# Tuning a minibinder against a sigma-70 region 2 domain

Let us begin with the surface the binder covered: a mostly helical patch where leucines, an isoleucine and a tyrosine lay among polar and charged side chains, including two arginines. It belongs to our target, an RNA polymerase sigma-70 region 2 domain-containing protein from Exiguobacterium.

The target sequence: MYSDTDLLHQIKRRDPVALERLYDRYEKTLFLLFRRTQVDEALIHSAMTELFRTVWEQPARYPNFQGFILHTLRQLSNKREATPTR

The starting binder, 68 residues long: SEDDDREIIRFLKSMFERLVEDGPDEEDLEDLIDVVEDFVESVGDGLAEELRELLDRIRRYYDALRRQ

Predicted complex (target, then binder):
């Protein structure tokens, strides 16, 4: 069993099986968590796709997997509040 | 379900622990606090108490970090 840190290391070395393992490990839990923030399942699915696309394209963007998750939660909350202040 | 809620609580505890290990960003802790606060309001009373304990731990760490 590989840790999340190990999987991210393997993703940095371009191993797509590591991305699949990370997705399979967290898909259910992330869906449950995101559903507490957003009721629109299409937006949740899009956020899941974007989260794992970012992990694949920019695996060093955050120091751990939790950084990718928290960024996604922030984006889901912002989409729920559709009027930016500026 | 209560089983799904317990899984999320375990995951949130793990998120906090791993952030602390890595030297957390203040904004990440603020986001985690917001997530836990929202979840407290949506679970049954027993699980809410567990989440409030977690929330207190995160807030104490966050406050200590800001005082540096």
């Amino acid at each position: 069993m590989y840790s999340d840190t190990d999987l991210l290391h393997q993703i940095k070395r371009r191993d797509p099986v590591a991305l699949e393992r990370l997705y399979d490990r967290y898909e259910k839990t992330l869906f449950l968590l995101f559903r507490r923030t957003q009721v629109d399942e299409a937006l949740i699915h899009s956020a899941m796709t974007e989260l794992f696309r970012t992990v694949w394209e920019q695996p060093a963007r955050y120091p751990n997997f939790q950084g990718f998750i928290l960024h996604t939660l922030r984006q889901l909350s912002n989409k729920r509040e559709a009027t930016p202040t500026r | 379900s209560e089983d799904d809620d317990r899984e999320i609580i375990r995951f949130l505890k793990s998120m906090f622990e791993r952030l602390v290990e890595d030297g957390p960003d203040e904004e990440d802790l603020e986001d985690l606090i917001d997530v836990v606060e929202d979840f407290v309001e949506s679970v049954g009373d027993g699980l809410a108490e567990e989440l409030r304990e977690l929330l207190d731990r995160i807030r104490r760490y966050y406050d200590a970090l800001r005082r540096q």

The binder met this patch with its first two helices. Each step applied one or more mutations to the best design so far, which I will call the reference. All structures and outcomes here were computed, and none was tested in an experiment.

## Step 1. I8W

We start with I8W, and predicted affinity fell sharply. On helix 1, the binder's I8 had rested against target L32 and L33. With tryptophan there, the binder could not be placed reliably, so I can only infer that the large ring did not fit.

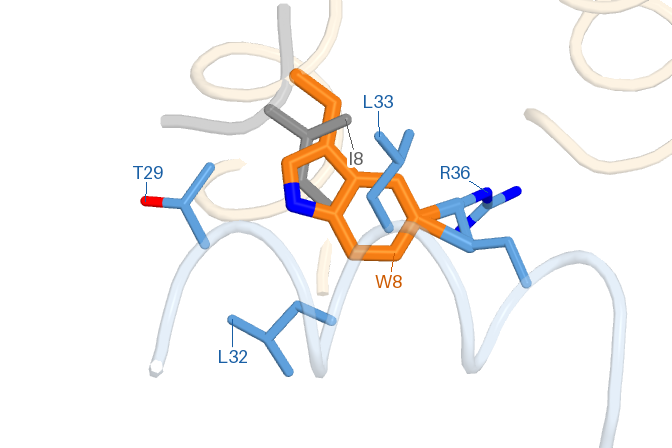
I8W with target T29, L32, L33 and R36, showing the old side chain in gray, the new in orange and target residues in blue. Throughout, dashed lines are the polar contacts of just the one model drawn; the discussion ignores those that don't recur across predictions.

## Step 2. R18K/D31L/D34E

When the binder took on R18K/D31L/D34E, its modelled engagement was enhanced, and this became the reference. On helix 1, K18 kept the arginine's contact with target Q66, adding a salt bridge to target D4 and a hydrogen bond to target Y26. On helix 2, position 31 traded a salt bridge with target R74 for leucine packing against target L70, H71 and R74, a plausible fit because even arginine has a nonpolar stem. Position 34 made no lasting contact either way. The mutations arrived together, so none can claim the credit alone.

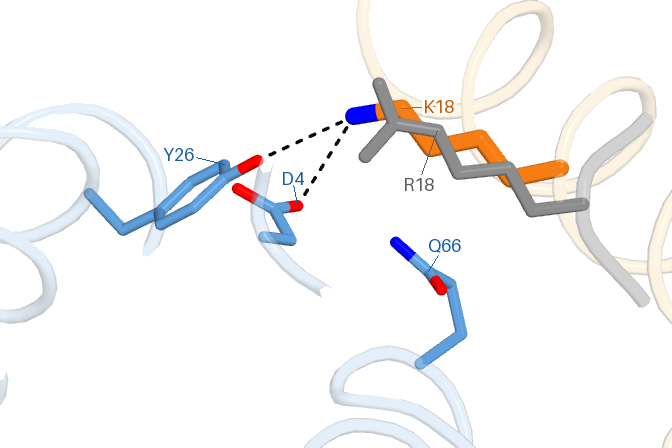
R18K with target D4, Y26 and Q66.

## Step 3. L32F

Carrying L32F, the binder formed a weaker predicted interaction than the reference. Both side chains at this helix 2 position lay against target L70, so the contacts do not explain the loss. Perhaps the rigid ring was harder to accommodate.

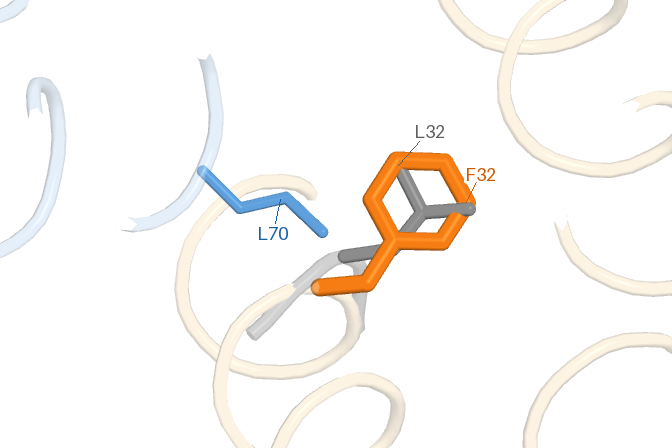
L32F beside target L70.

## Step 4. E27Q

The E27Q variant was expected to bind far more weakly than the reference. On helix 2, the binder's E27 had formed a salt bridge with target R74, whereas glutamine, similar in size but neutral, found no stable partner. The bridge from binder K18 to target D4 vanished too, suggesting effects beyond the mutated site.

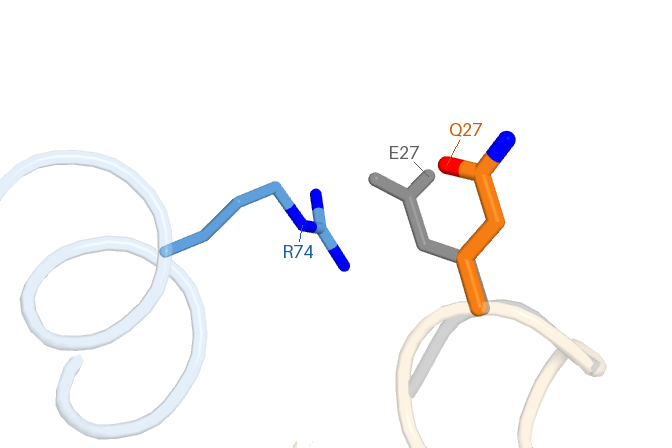
E27Q near target R74, with the old binder laid onto the new pose.

## Step 5. D38M

Here the binder was modified through D38M, and its computed affinity fell. The aspartate on helix 2 had no persistent contact, while methionine reached target T37. Elsewhere, binder F39 gained target L33, but binder F11 lost target L30. Apparently the new packing did not repay what it disturbed.

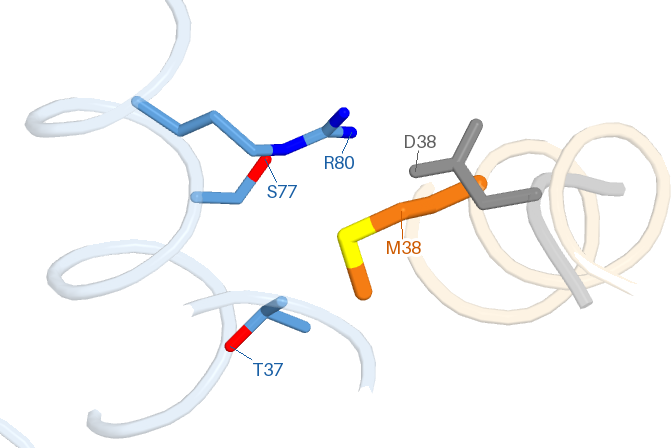
D38M with target T37, S77 and R80.

## Step 6. L12V/D38M/R59K

Once the binder took on L12V/D38M/R59K, its predicted engagement was severely impaired. Valine on helix 1 lost the leucine's glancing contact with target L33, and position 59 on helix 3 stayed unengaged. M38 met target T37 and S77, with the same shifts at binder F11 and F39 as before. Since D38M alone cost less, one or both of its companions probably added to the damage.

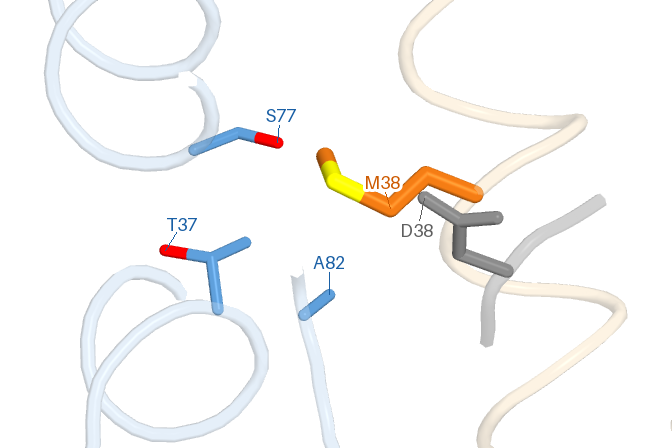
D38M with target T37, S77 and A82.

## Step 7. E27R

With E27R, the binder's modelled interaction was weaker than that of the reference. The salt bridge to target R74 gave way to two positive charges close together. Both replacements at position 27 thus pointed to the value of an acid, although charge alone cannot explain why neutral glutamine fared worse.

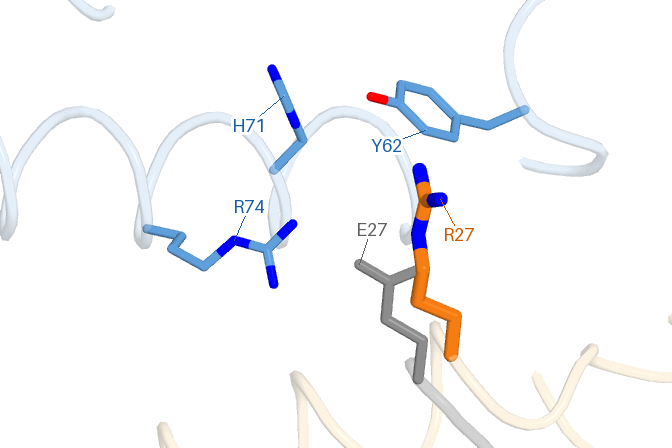
E27R with target Y62, H71 and R74.

## Step 8. E7A

The E7A variant showed weaker predicted binding than the reference. From helix 1, the glutamate had made a hydrogen bond to target T29. Alanine's methyl group cannot do that, and no other contact took its place, which likely explains the decline.

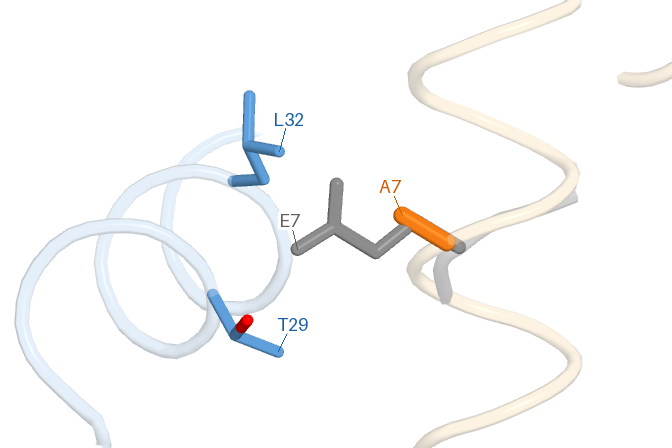
E7A with target T29 and L32.

## Step 9. D4F/L31W/L32F

Next came D4F/L31W/L32F, and computed affinity dropped steeply. Binder D4 had touched target L32, binder L31 had covered target L70, H71 and R74, and binder L32 had met target L70. With three aromatic replacements, no dependable arrangement of the complex emerged. Crowding is a reasonable guess, but we cannot divide up the blame.

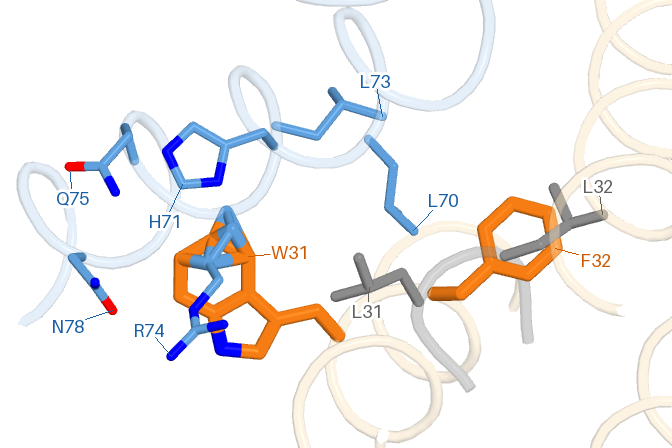
L31W/L32F with target L70, H71, L73, R74, Q75 and N78.

## Step 10. D28Y

When the binder took on D28Y, its expected engagement was greatly impaired. The aspartate on helix 2 had only grazed target L70 and H71, while tyrosine pressed against target L70 and R74. The closer contact brought no benefit, perhaps because the ring kept the helix from settling well.

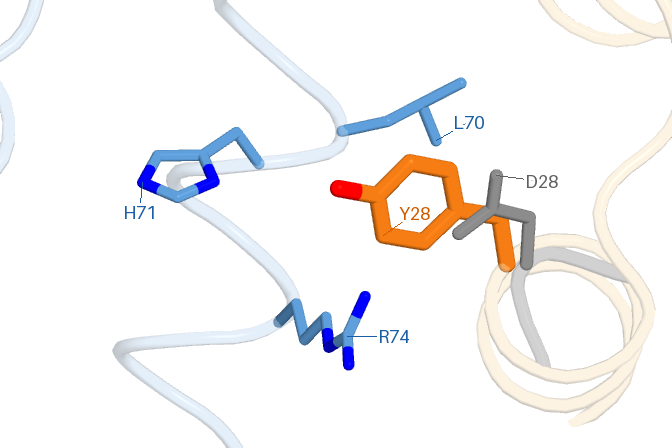
D28Y with target L70, H71 and R74, the old binder overlaid on the new pose.

## Step 11. F39L

Carrying F39L, the binder made a weaker computed interaction than the reference. This helix 2 position leaned on target R36 before and after. My inference is that a flat aromatic ring suited the arginine better than a smaller, branched side chain.

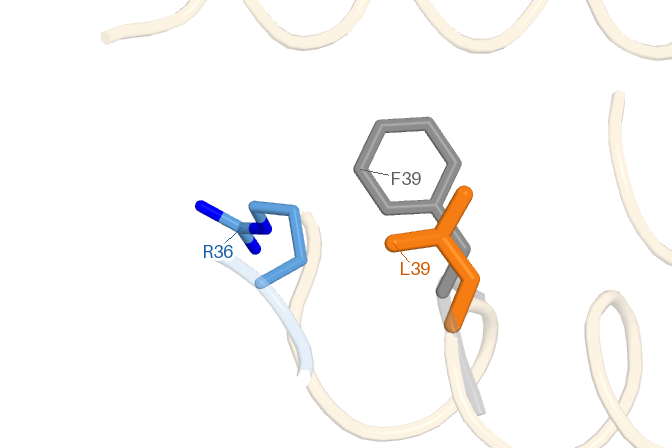
F39L beside target R36.

## Step 12. D4L

The D4L variant was predicted to bind much more weakly than the reference. On helix 1, leucine touched target L32 just as the aspartate had, but binder E7 lost its hydrogen bond to target T29, and binder K18 its bridge to the target's own D4. Aspartate often stabilizes the start of a helix, so replacing it may have unsettled this one.

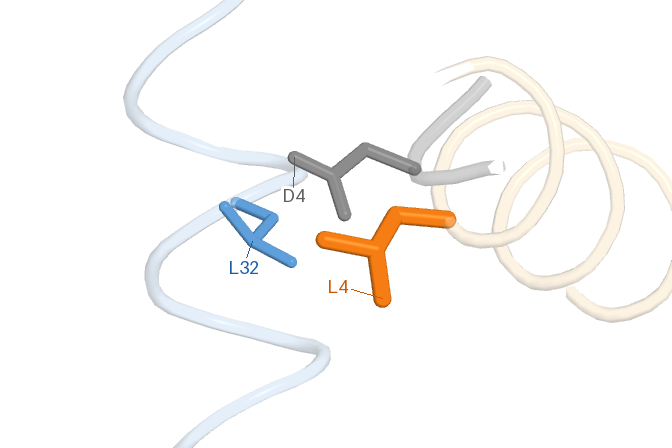
D4L beside target L32.

## Step 13. D5Y

The binder was then modified through D5Y, and its modelled affinity fell a long way. A salt bridge from helix 1 to target R36 became a faint touch, and the interface rearranged. Binder D4 and D28 gained bridges to target K28 and R74, and binder D22 met target P63. Meanwhile binder I8, K18 and L19 lost target R36, D4 and Q66, respectively. The gains seemingly could not make up for the losses.

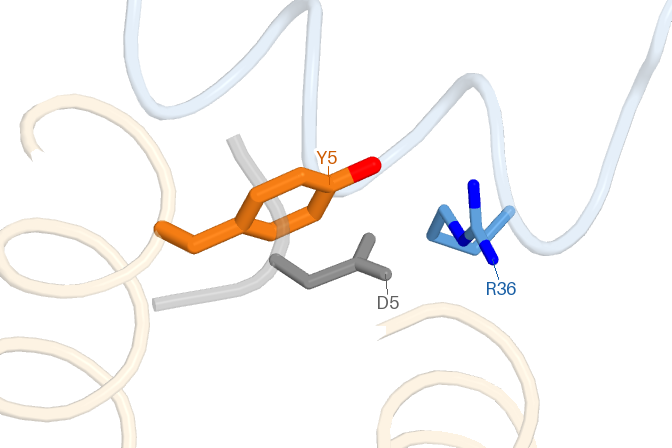
D5Y beside target R36.

## Step 14. F11Y/L31E/L32D

As the binder took on F11Y/L31E/L32D, its predicted engagement was badly impaired. F11 on helix 1 had nestled among target Y26, T29, L30, L33 and I69. Now the binder sat differently, with Y11 against target L33 and L73 and hydrogen-bonded to target T37. Positions 31 and 32 left target L70 to form bridges with target R36, and E31 also touched target L32. Together, the polar replacements probably spoiled the match between two nonpolar faces.

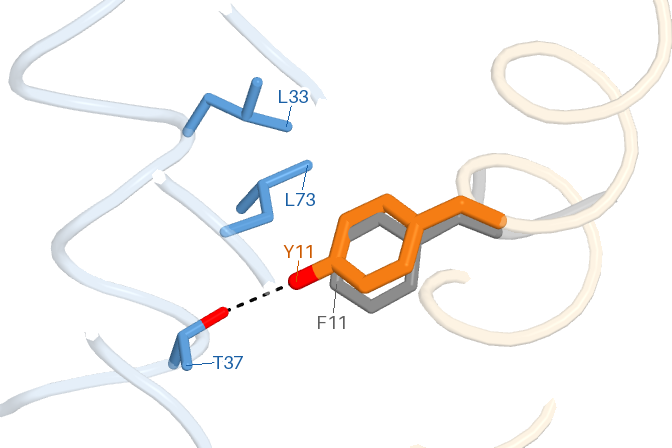
F11Y with target L33, T37 and L73, the old binder superimposed on the new pose.

## Step 15. D28A

Carrying D28A, the binder formed a stronger predicted interaction than the reference, and so replaced it. Aspartate had skimmed target L70 and H71, and alanine skimmed only L70, so no new contact explains the gain. Alanine favors helices and removes a charge beside a leucine without tyrosine's bulk, which would fit both results at this position.

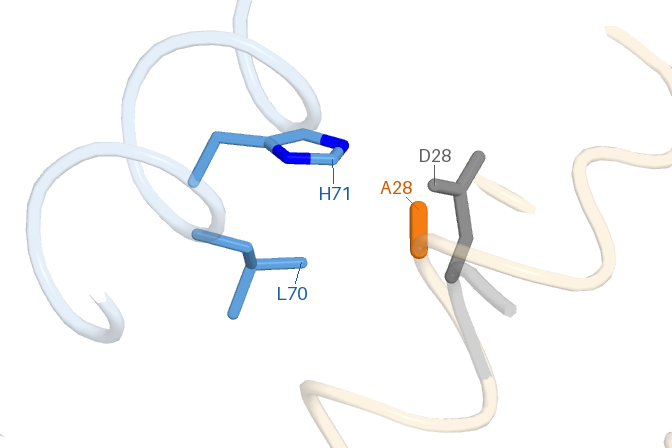
D28A with target L70 and H71.

## Step 16. D4E/I8L/M15I

The D4E/I8L/M15I variant was expected to bind more weakly than the new reference. Along helix 1, E4 still met target L32, and L8 still met target L32, L33 and R36. But I15 kept only target Q66, losing the methionine's reach to target I69 and L70. Binder K18 also lost target D4 and Y26, and binder L19 lost target Q66. That makes M15I a suspect, although it was never tried alone.

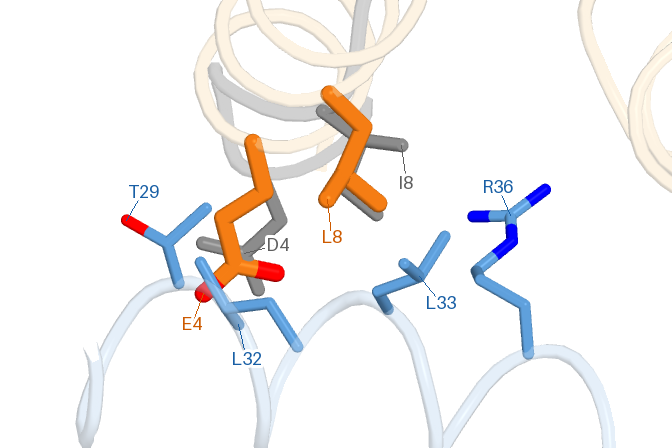
D4E/I8L with target T29, L32, L33 and R36.

## Step 17. I9V

With the mutation I9V, predicted affinity held steady, and the reference was kept. Neither side chain at this helix 1 position engaged the target consistently, so losing one methyl group presumably mattered little.

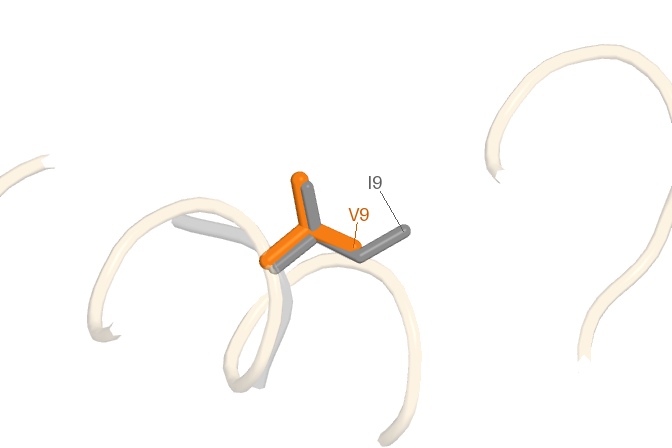
I9V, with no target residue near enough to be drawn.

## The resulting design

The best design came from step 15 and carried R18K/D28A/D31L/D34E. Its predicted binding was far better than that of the starting binder, and its interface was modelled with confidence.

The final sequence: SEDDDREIIRFLKSMFEKLVEDGPDEEALELLIEVVEDFVESVGDGLAEELRELLDRIRRYYDALRRQ

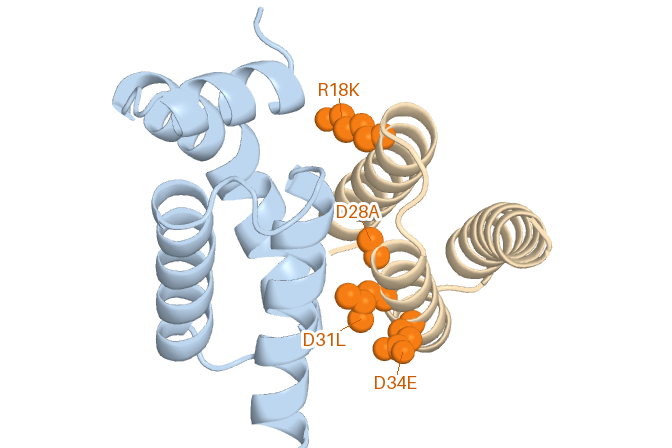
The whole final complex, with the target pale blue, the binder pale orange and side chains that differ from the start as orange spheres.

So what does this target want? The predictions favored a nonpolar center: binder I8 and F11 against the helix bearing target L32 and L33, and a long M15, with L31, L32 and V35, against the stretch from target Q66 to R74. Beside target R36, they preferred an acid at binder position 5 and an aromatic ring at 39, while binder S42 supplied hydrogen bonds.

Around that center, they favored aspartate at binder position 4, glutamates at 7 and 27, and a small alanine at 28, with K18 reaching target D4 and Y26. In the final model, binder E7 and E27 simply lay against target L32 and H71, so their earlier polar bonds may not be the whole story.

The predictions argued against bulky rings at binder positions 8, 28 and 32, against making the central face polar, and against trading the acids at 4, 5 and 38 for greasier side chains.